The surface that this nanobody covered on its target, a cupin domain-containing protein from a Candidatus Rokubacteria bacterium, consisted mostly of loops. One loop near the N terminus offered both side chains and exposed backbone, two others each presented a proline, and neighbouring strands added a glutamate and a leucine. All structures and binding effects described here were predicted by computation, and none was measured.

Target sequence: MRIRVKDHVKLQADRMARIALATTERAQLDLYCVAPGQAQRPHTHGNQDKIYYVLEGQGRFTVGAETQTLEAGDATVARAGVEHGLLNEGAAPLLVLVVVTPPPPHA

Starting nanobody: QVQLQESGGGLVQPGGSLRLSCAASGSVFSIKIMGWYRQAPGKQRELVAAINSDGETDYADSVKGRFTISRDNAKNTVYLQMNSLKPEDTAVYYCTAFSLKKMALYWGQGTQVTVSS

Structure prediction before any mutation:
Amino acid sequence: MRIRVKDHVKLQADRMARIALATTERAQLDLYCVAPGQAQRPHTHGNQDKIYYVLEGQGRFTVGAETQTLEAGDATVARAGVEHGLLNEGAAPLLVLVVVTPPPPHA
Amino acid sequence: QVQLQESGGGLVQPGGSLRLSCAASGSVFSIKIMGWYRQAPGKQRELVAAINSDGETDYADSVKGRFTISRDNAKNTVYLQMNSLKPEDTAVYYCTAFSLKKMALYWGQGTQVTVSS
């Protein structure tokens, strides 16, 4: 089954949009649509790795002690137990593919 | 290129209402998502309302039940009806339009809304 990621792009006002694109027994693929000024507050998951891949735009990503600006084509990994978050300080939307493994409960 | 022109801002008393309008011109056929941001003095800009390509609307928690976004596709115009205004709503309001084809977000110049007794 082909997923056209662009067809799922949306913006939400109360918080960044998080769209579950696919879920398997072992992983979930999400699309994050982060409008200018939106953030995912720093947090941890004790049993999940999270892989970020930037599709469009740029953002400030915090993973553990590192804070880096990532742009389209860049990736980073927050391993289980590592604090992570992101912030879109720019004037354009930030689109990020995200893989979490294992999937969230009740995904 | 897309140009956005806001109108309808001004000074209003707490509890009052304003209707903002934003007309889009230029290469408007590729616009799929429109919205309104605001920026209060000393604060970061925030998206307060969006209307997506499927017609779905979304609002920041701080304005839910008070603000309504709508669009007139024939006029390429988006509106923000703001009711029950509070001093905390004082900000410059910016119209935005997002082109998925160009992956670009266009911004208007902003219109001042001031809520004060």

Residues are numbered sequentially along each chain, without an antibody numbering scheme. In the starting model, binder I33, L47, N52, D58 and L100 lined the target loop from V9 to D14. Binder Y37, F98, L105 and W107 gathered around target P36 and P93, while binder M103 lay against target E56 and L95. Each variant was made from the best design so far, called the parent, and compared with it.

D58L/Y59W, in CDR2, was predicted to destabilize the complex. In the parent, binder D58 rested against target Q12 and hydrogen-bonded to the backbone of A13, while binder Y59 only grazed target A13 and D14. A leucine side chain cannot make that bond, which may have mattered, but the variant had no reliable pose and the two mutations could not be judged separately.

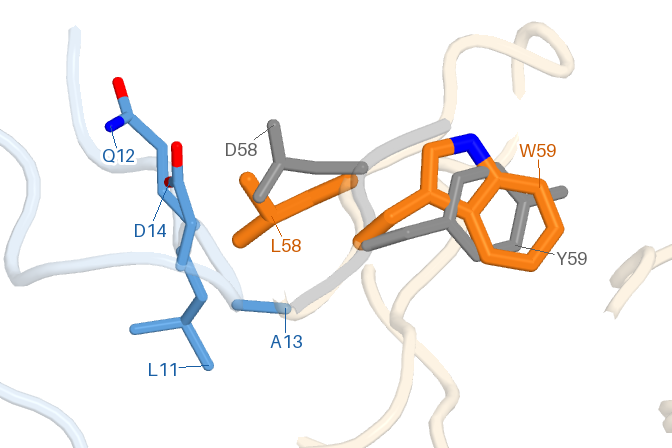
D58L/Y59W overlaid on the parent's pose near target L11 to D14, with old side chains in gray, new ones in orange and target residues in blue. Only one of the repeated predictions is pictured each time, with dashes for its possible hydrogen bonds; the description keeps to bonds found in a majority of the models.

L100Y/L105Y, in CDR3, was predicted to be deleterious. Binder L100 had touched target V9, and binder L105 had lain against target P36 and P93. Tyrosine adds bulk and a polar hydroxyl, which one of these nonpolar sites may have accommodated poorly, although the new side chains could not be placed with confidence.

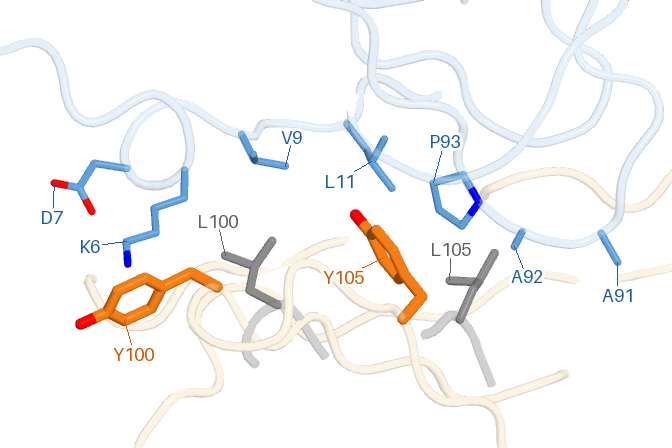
L100Y/L105Y, shown with target residues including K6, V9, A92 and P93.

For L100E/M103V, also in CDR3, the prediction was a less stable complex. Glutamate put a charge where leucine had met target V9, and valine shortened the side chain that had reached target E56 and L95. Either could have cost nonpolar contact, but no dependable pose was available to show it.

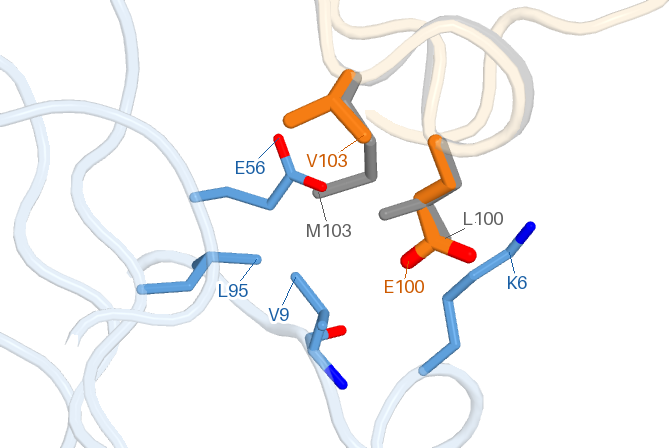
L100E/M103V overlaid on the parent's pose, beside target K6, V9, E56 and L95.

N52L/K101Y was predicted to be neutral, and the parent was kept. In CDR2, binder N52 had packed against target K10 and hydrogen-bonded to the backbone of L11, and leucine preserved only the packing. The bond from binder Y37 to the backbone of target P36 also disappeared, while CDR3 position 101 made no lasting contact before or after. The two bonds thus seemed dispensable in this combination.

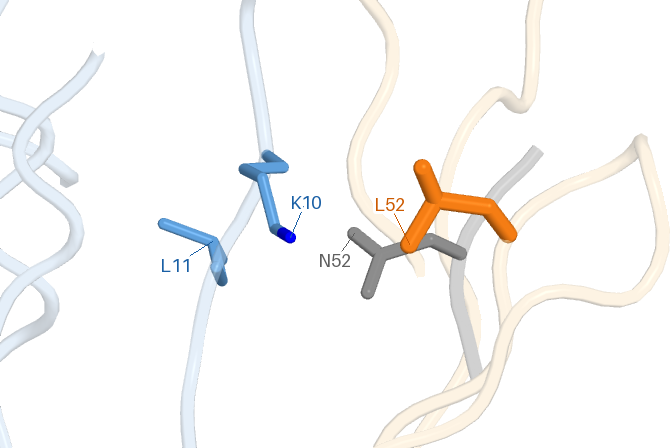
N52L next to target K10 and L11.

D58L on its own was predicted to destabilize the complex, so this mutation did not need Y59W to do harm. Removing the aspartate should have eased any repulsion from nearby target D14, yet the variant could not be positioned reliably. The hydrogen bond to the backbone of target A13 was plausibly worth more than that relief.

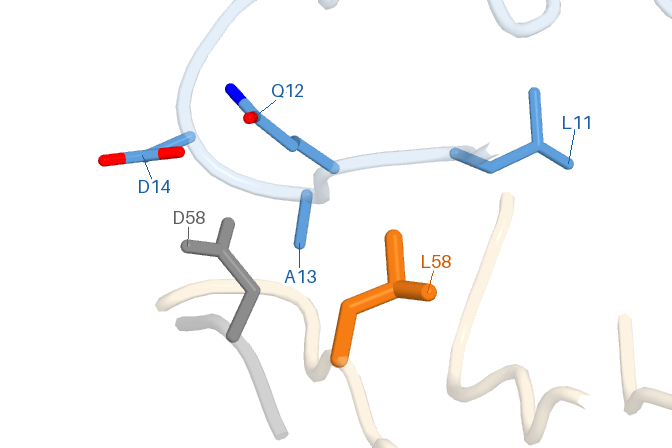
D58L beside target L11, Q12, A13 and D14.

I33R, in CDR1, was predicted to be strongly deleterious. The isoleucine had nestled against target K10 and L11. Arginine would bring a long, positively charged side chain to a nonpolar contact beside a lysine, so both size and charge were likely liabilities, though its placement remained uncertain.

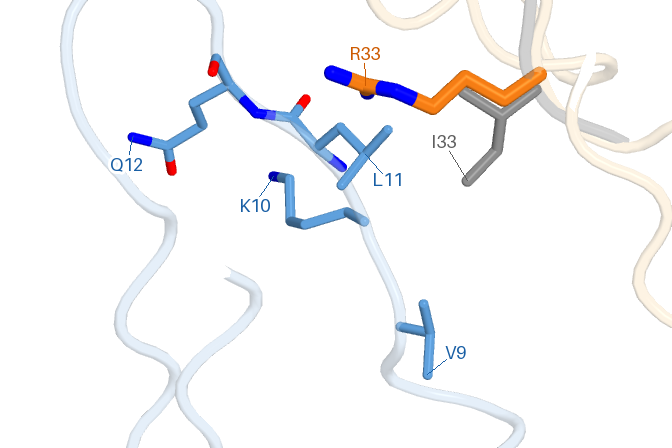
I33R overlaid on the parent's pose, with target V9, K10, L11 and Q12.

I33N/F98Q was predicted to make the complex less stable. Polar amides replaced both the isoleucine facing target K10 and L11 and the CDR3 phenylalanine resting on target P93. Lost hydrophobic contact was a reasonable explanation, but there was no trustworthy pose, and neither mutation was tested alone.

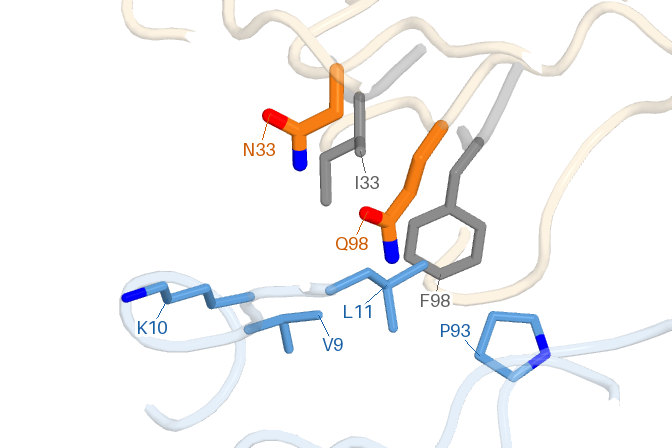
I33N/F98Q with target V9, K10, L11 and P93.

The same pair with a third mutation, I33N/F98Q/L100Y, was predicted to be deleterious. This variant also altered the binder leucine that had touched target V9, and it too gave no clear binding mode. The added aromatic ring evidently did not make up for the other changes, and the starting design remained the parent.

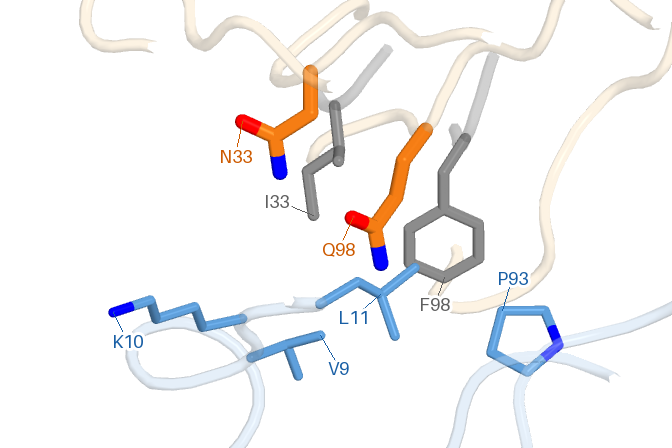
I33N and F98Q of the triple variant, with target V9, K10, L11 and P93.

S53P/M103S was predicted to stabilize the complex greatly and became the new parent. Binder M103 had only packed against target E56 and L95, whereas serine formed a hydrogen bond to E56, and a small hydroxyl is a natural partner for a carboxylate. In CDR2, position 53 went from no steady contact to brushing target V9, and proline may have stiffened that loop. Binder L105 also gained contact with target A92. How the benefit divided between the two mutations was not established.

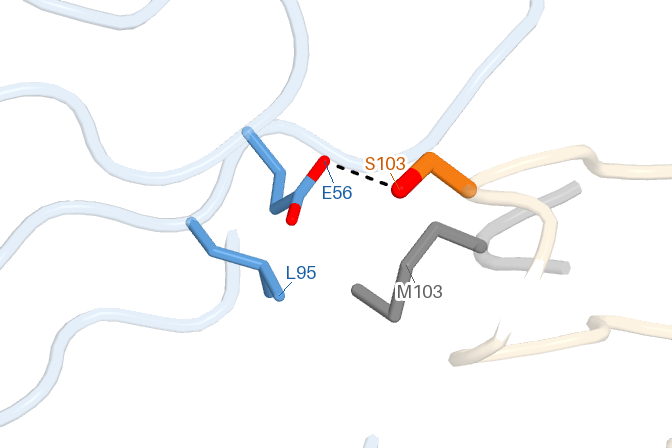
M103S with target E56 and L95.

On this background, N52D/D58S was predicted to be deleterious. Binder S58 kept the bond to the backbone of target A13 and packed against Q12 and A13, but binder D52 lost the asparagine's hold on target K10 and L11. Elsewhere, binder F98 gained contact with target V9 and L11, while binder I33 lost target V9 and binder D61 lost its backbone bond to target D14. The contacts pointed more toward position 52 than 58, without proving it.

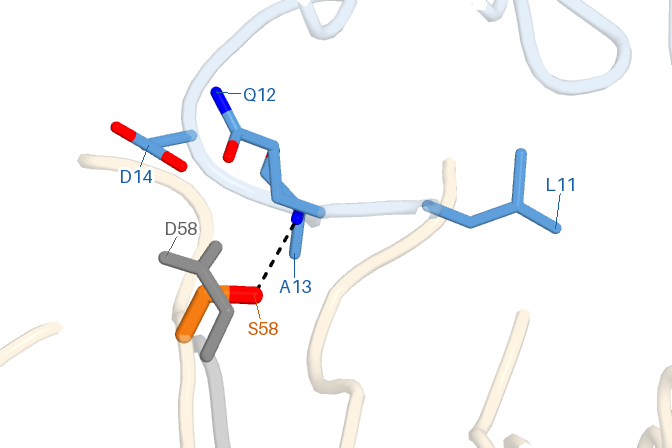
D58S beside target L11, Q12, A13 and D14.

K101R left the predicted stability essentially unchanged and was not carried forward. Neither lysine nor arginine at this CDR3 position made steady contact with the target, so exchanging one positive side chain for another probably had little to act on.

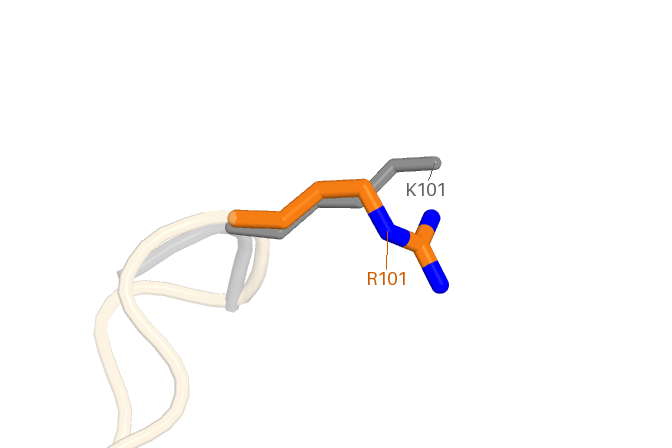
K101R, with no target residue close enough to be drawn.

D54G/G55E/F98W was predicted to be beneficial, and all three mutations entered the parent. Where binder F98 had touched only target P93, tryptophan reached V9, L11, P93 and L95, its larger ring bridging nonpolar residues from distant parts of the target chain. CDR2 positions 54 and 55 had no steady contacts before or after. F98W was therefore the likeliest source of the gain, although an effect of the other two on loop shape could not be excluded.

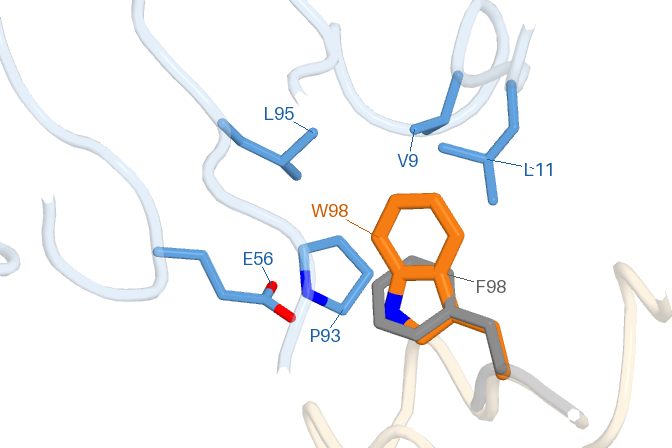
F98W among target V9, L11, E56, P93 and L95.

N52R was predicted to destabilize the complex severely. The compact asparagine had fitted against target K10 and the backbone of L11. Arginine may have been too long for that space and repelled by the lysine, but no convincing pose emerged to confirm this.

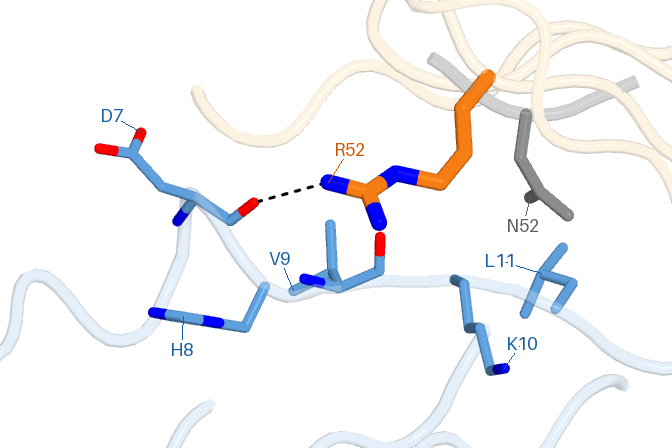
N52R with the target stretch from D7 to L11.

The predicted effect of I33M/L105T was neutral, so the parent stayed. Methionine kept the isoleucine's contacts with target V9, K10 and L11, suggesting that another nonpolar side chain could serve there. Binder T105 retained target A92 and P93 but no longer reached P36, while framework W107 gained packing against target A91. These small losses and gains may have balanced out.

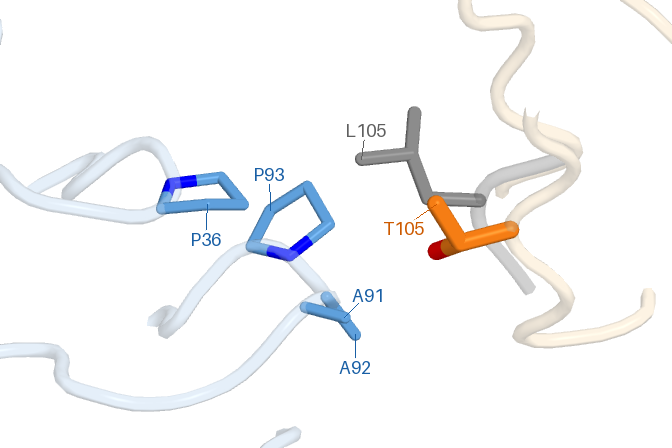
L105T with target P36, A91, A92 and P93.

D58F was predicted to be highly deleterious. Like leucine at this position, phenylalanine had no side-chain group to bond with the backbone of target A13, and its ring may also have crowded target Q12. The modelled arrangement was too uncertain to tell these explanations apart.

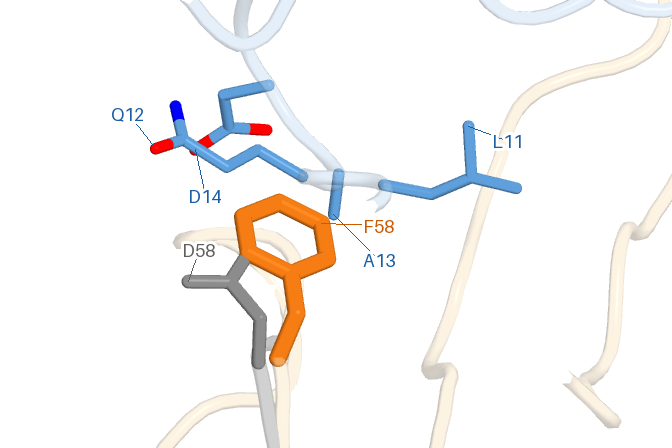
D58F overlaid on the parent's pose, near target L11, Q12, A13 and D14.

L105F was predicted to stabilize the complex and was carried forward. Phenylalanine touched the same target residues as leucine, P36, A92 and P93, but aromatic faces pack well against proline rings, which may have improved the fit. Elsewhere in CDR3, the backbone of binder L100 gained a hydrogen bond to target K6, as did binder S103. The gain belonged to this single mutation, even if part of it arose indirectly.

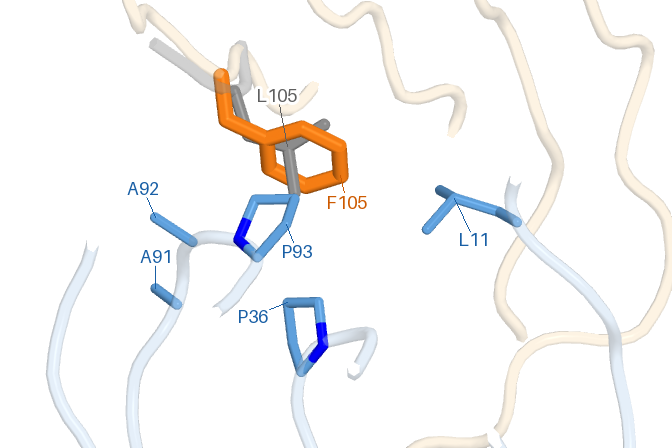
L105F with target L11, P36, A91, A92 and P93.

D58S/Y59R/L100D was predicted to be neutral and was not adopted. Binder S58 preserved the packing against target Q12 and the bond to the A13 backbone, while binder R59, like the tyrosine, only skimmed target A13 and D14. Binder D100 gave up the contact with target V9 and the backbone bond to K6, and binder W98 lost target L11 and L95. The contacts did not explain why these losses cost so little.

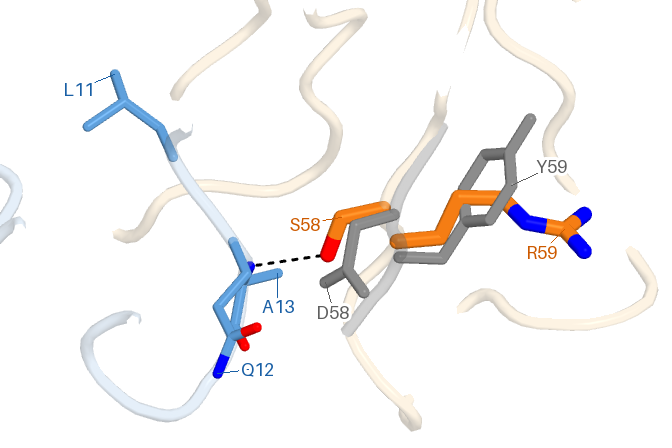
D58S/Y59R beside target L11, Q12 and A13.

With S30I/N52T, the prediction was a much less stable complex. CDR1 position 30 had no steady target contact in either form. Binder T52 lost both the packing against target K10 and the bond to the L11 backbone, and binder S103 lost its bond to target K6. Threonine, which branches close to the backbone, may have lacked the reach of asparagine or leucine, though S30I could also have contributed.

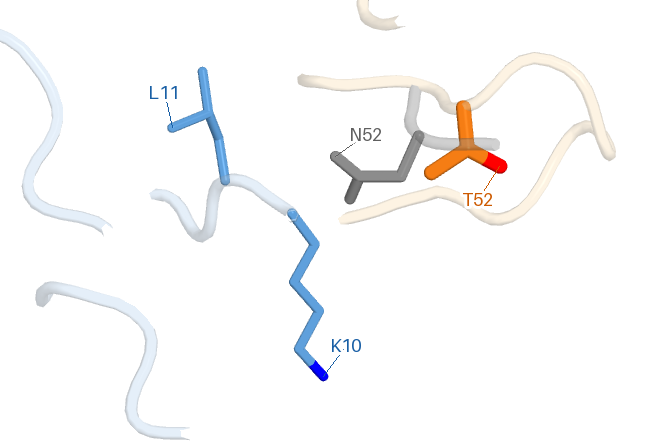
N52T next to target K10 and L11.

Y59F/F105L was predicted to be deleterious. Binder position 59 still only grazed target A13 and D14, and the restored leucine still touched target P36, A92 and P93, but the bonds from binder L100 and S103 to target K6 vanished. This mirrored L105F and supported the inference that the aromatic ring helped seat CDR3.

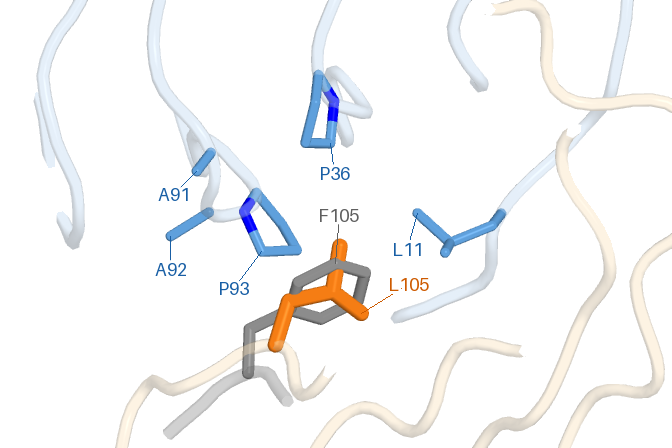
F105L with target L11, P36, A91, A92 and P93.

The best design overall carried S53P/D54G/G55E/F98W/M103S/L105F. It was predicted to form a far more stable complex than the starting nanobody, and its interface was modelled with confidence.

Final nanobody: QVQLQESGGGLVQPGGSLRLSCAASGSVFSIKIMGWYRQAPGKQRELVAAINPGEETDYADSVKGRFTISRDNAKNTVYLQMNSLKPEDTAVYYCTAWSLKKSAFYWGQGTQVTVSS

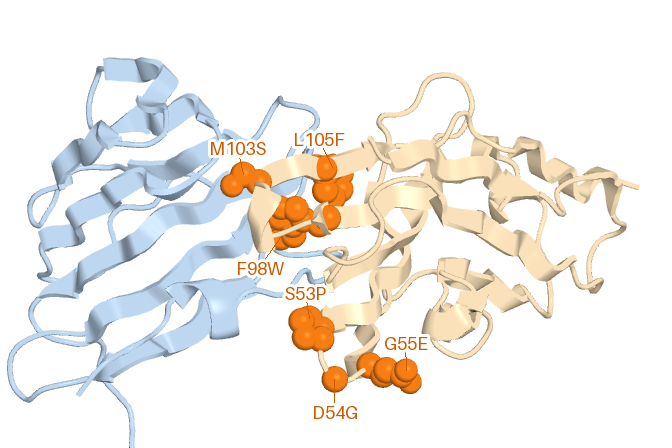
The whole final complex, with the target in pale blue, the binder in pale orange and the side chains that differ from the start as orange spheres.

Against this target, the predictions favored a binder that followed the V9 to D14 loop closely. Binder position 33 suited a nonpolar side chain, isoleucine or perhaps methionine. Position 52 did best when it reached target K10, as asparagine did while also bonding to the L11 backbone. Position 58 called for a small polar group, aspartate or possibly serine, to bond with the backbone of target A13.

In CDR3, the predictions favored tryptophan at 98 to span target V9, L11, P93 and L95 and bond to E56, serine at 103 to bond with target E56 and K6, and phenylalanine at 105 against the two target prolines. Only the last of these was tested alone. Framework Y37 and W107, never varied, completed the contact around target P36, while binder positions 59 and 101 offered little. The changes to avoid were arginine at 33 or 52, bulky hydrophobic residues at 58, polar amides at 33 and 98 together, and side chains at 52 that lost touch with the target loop.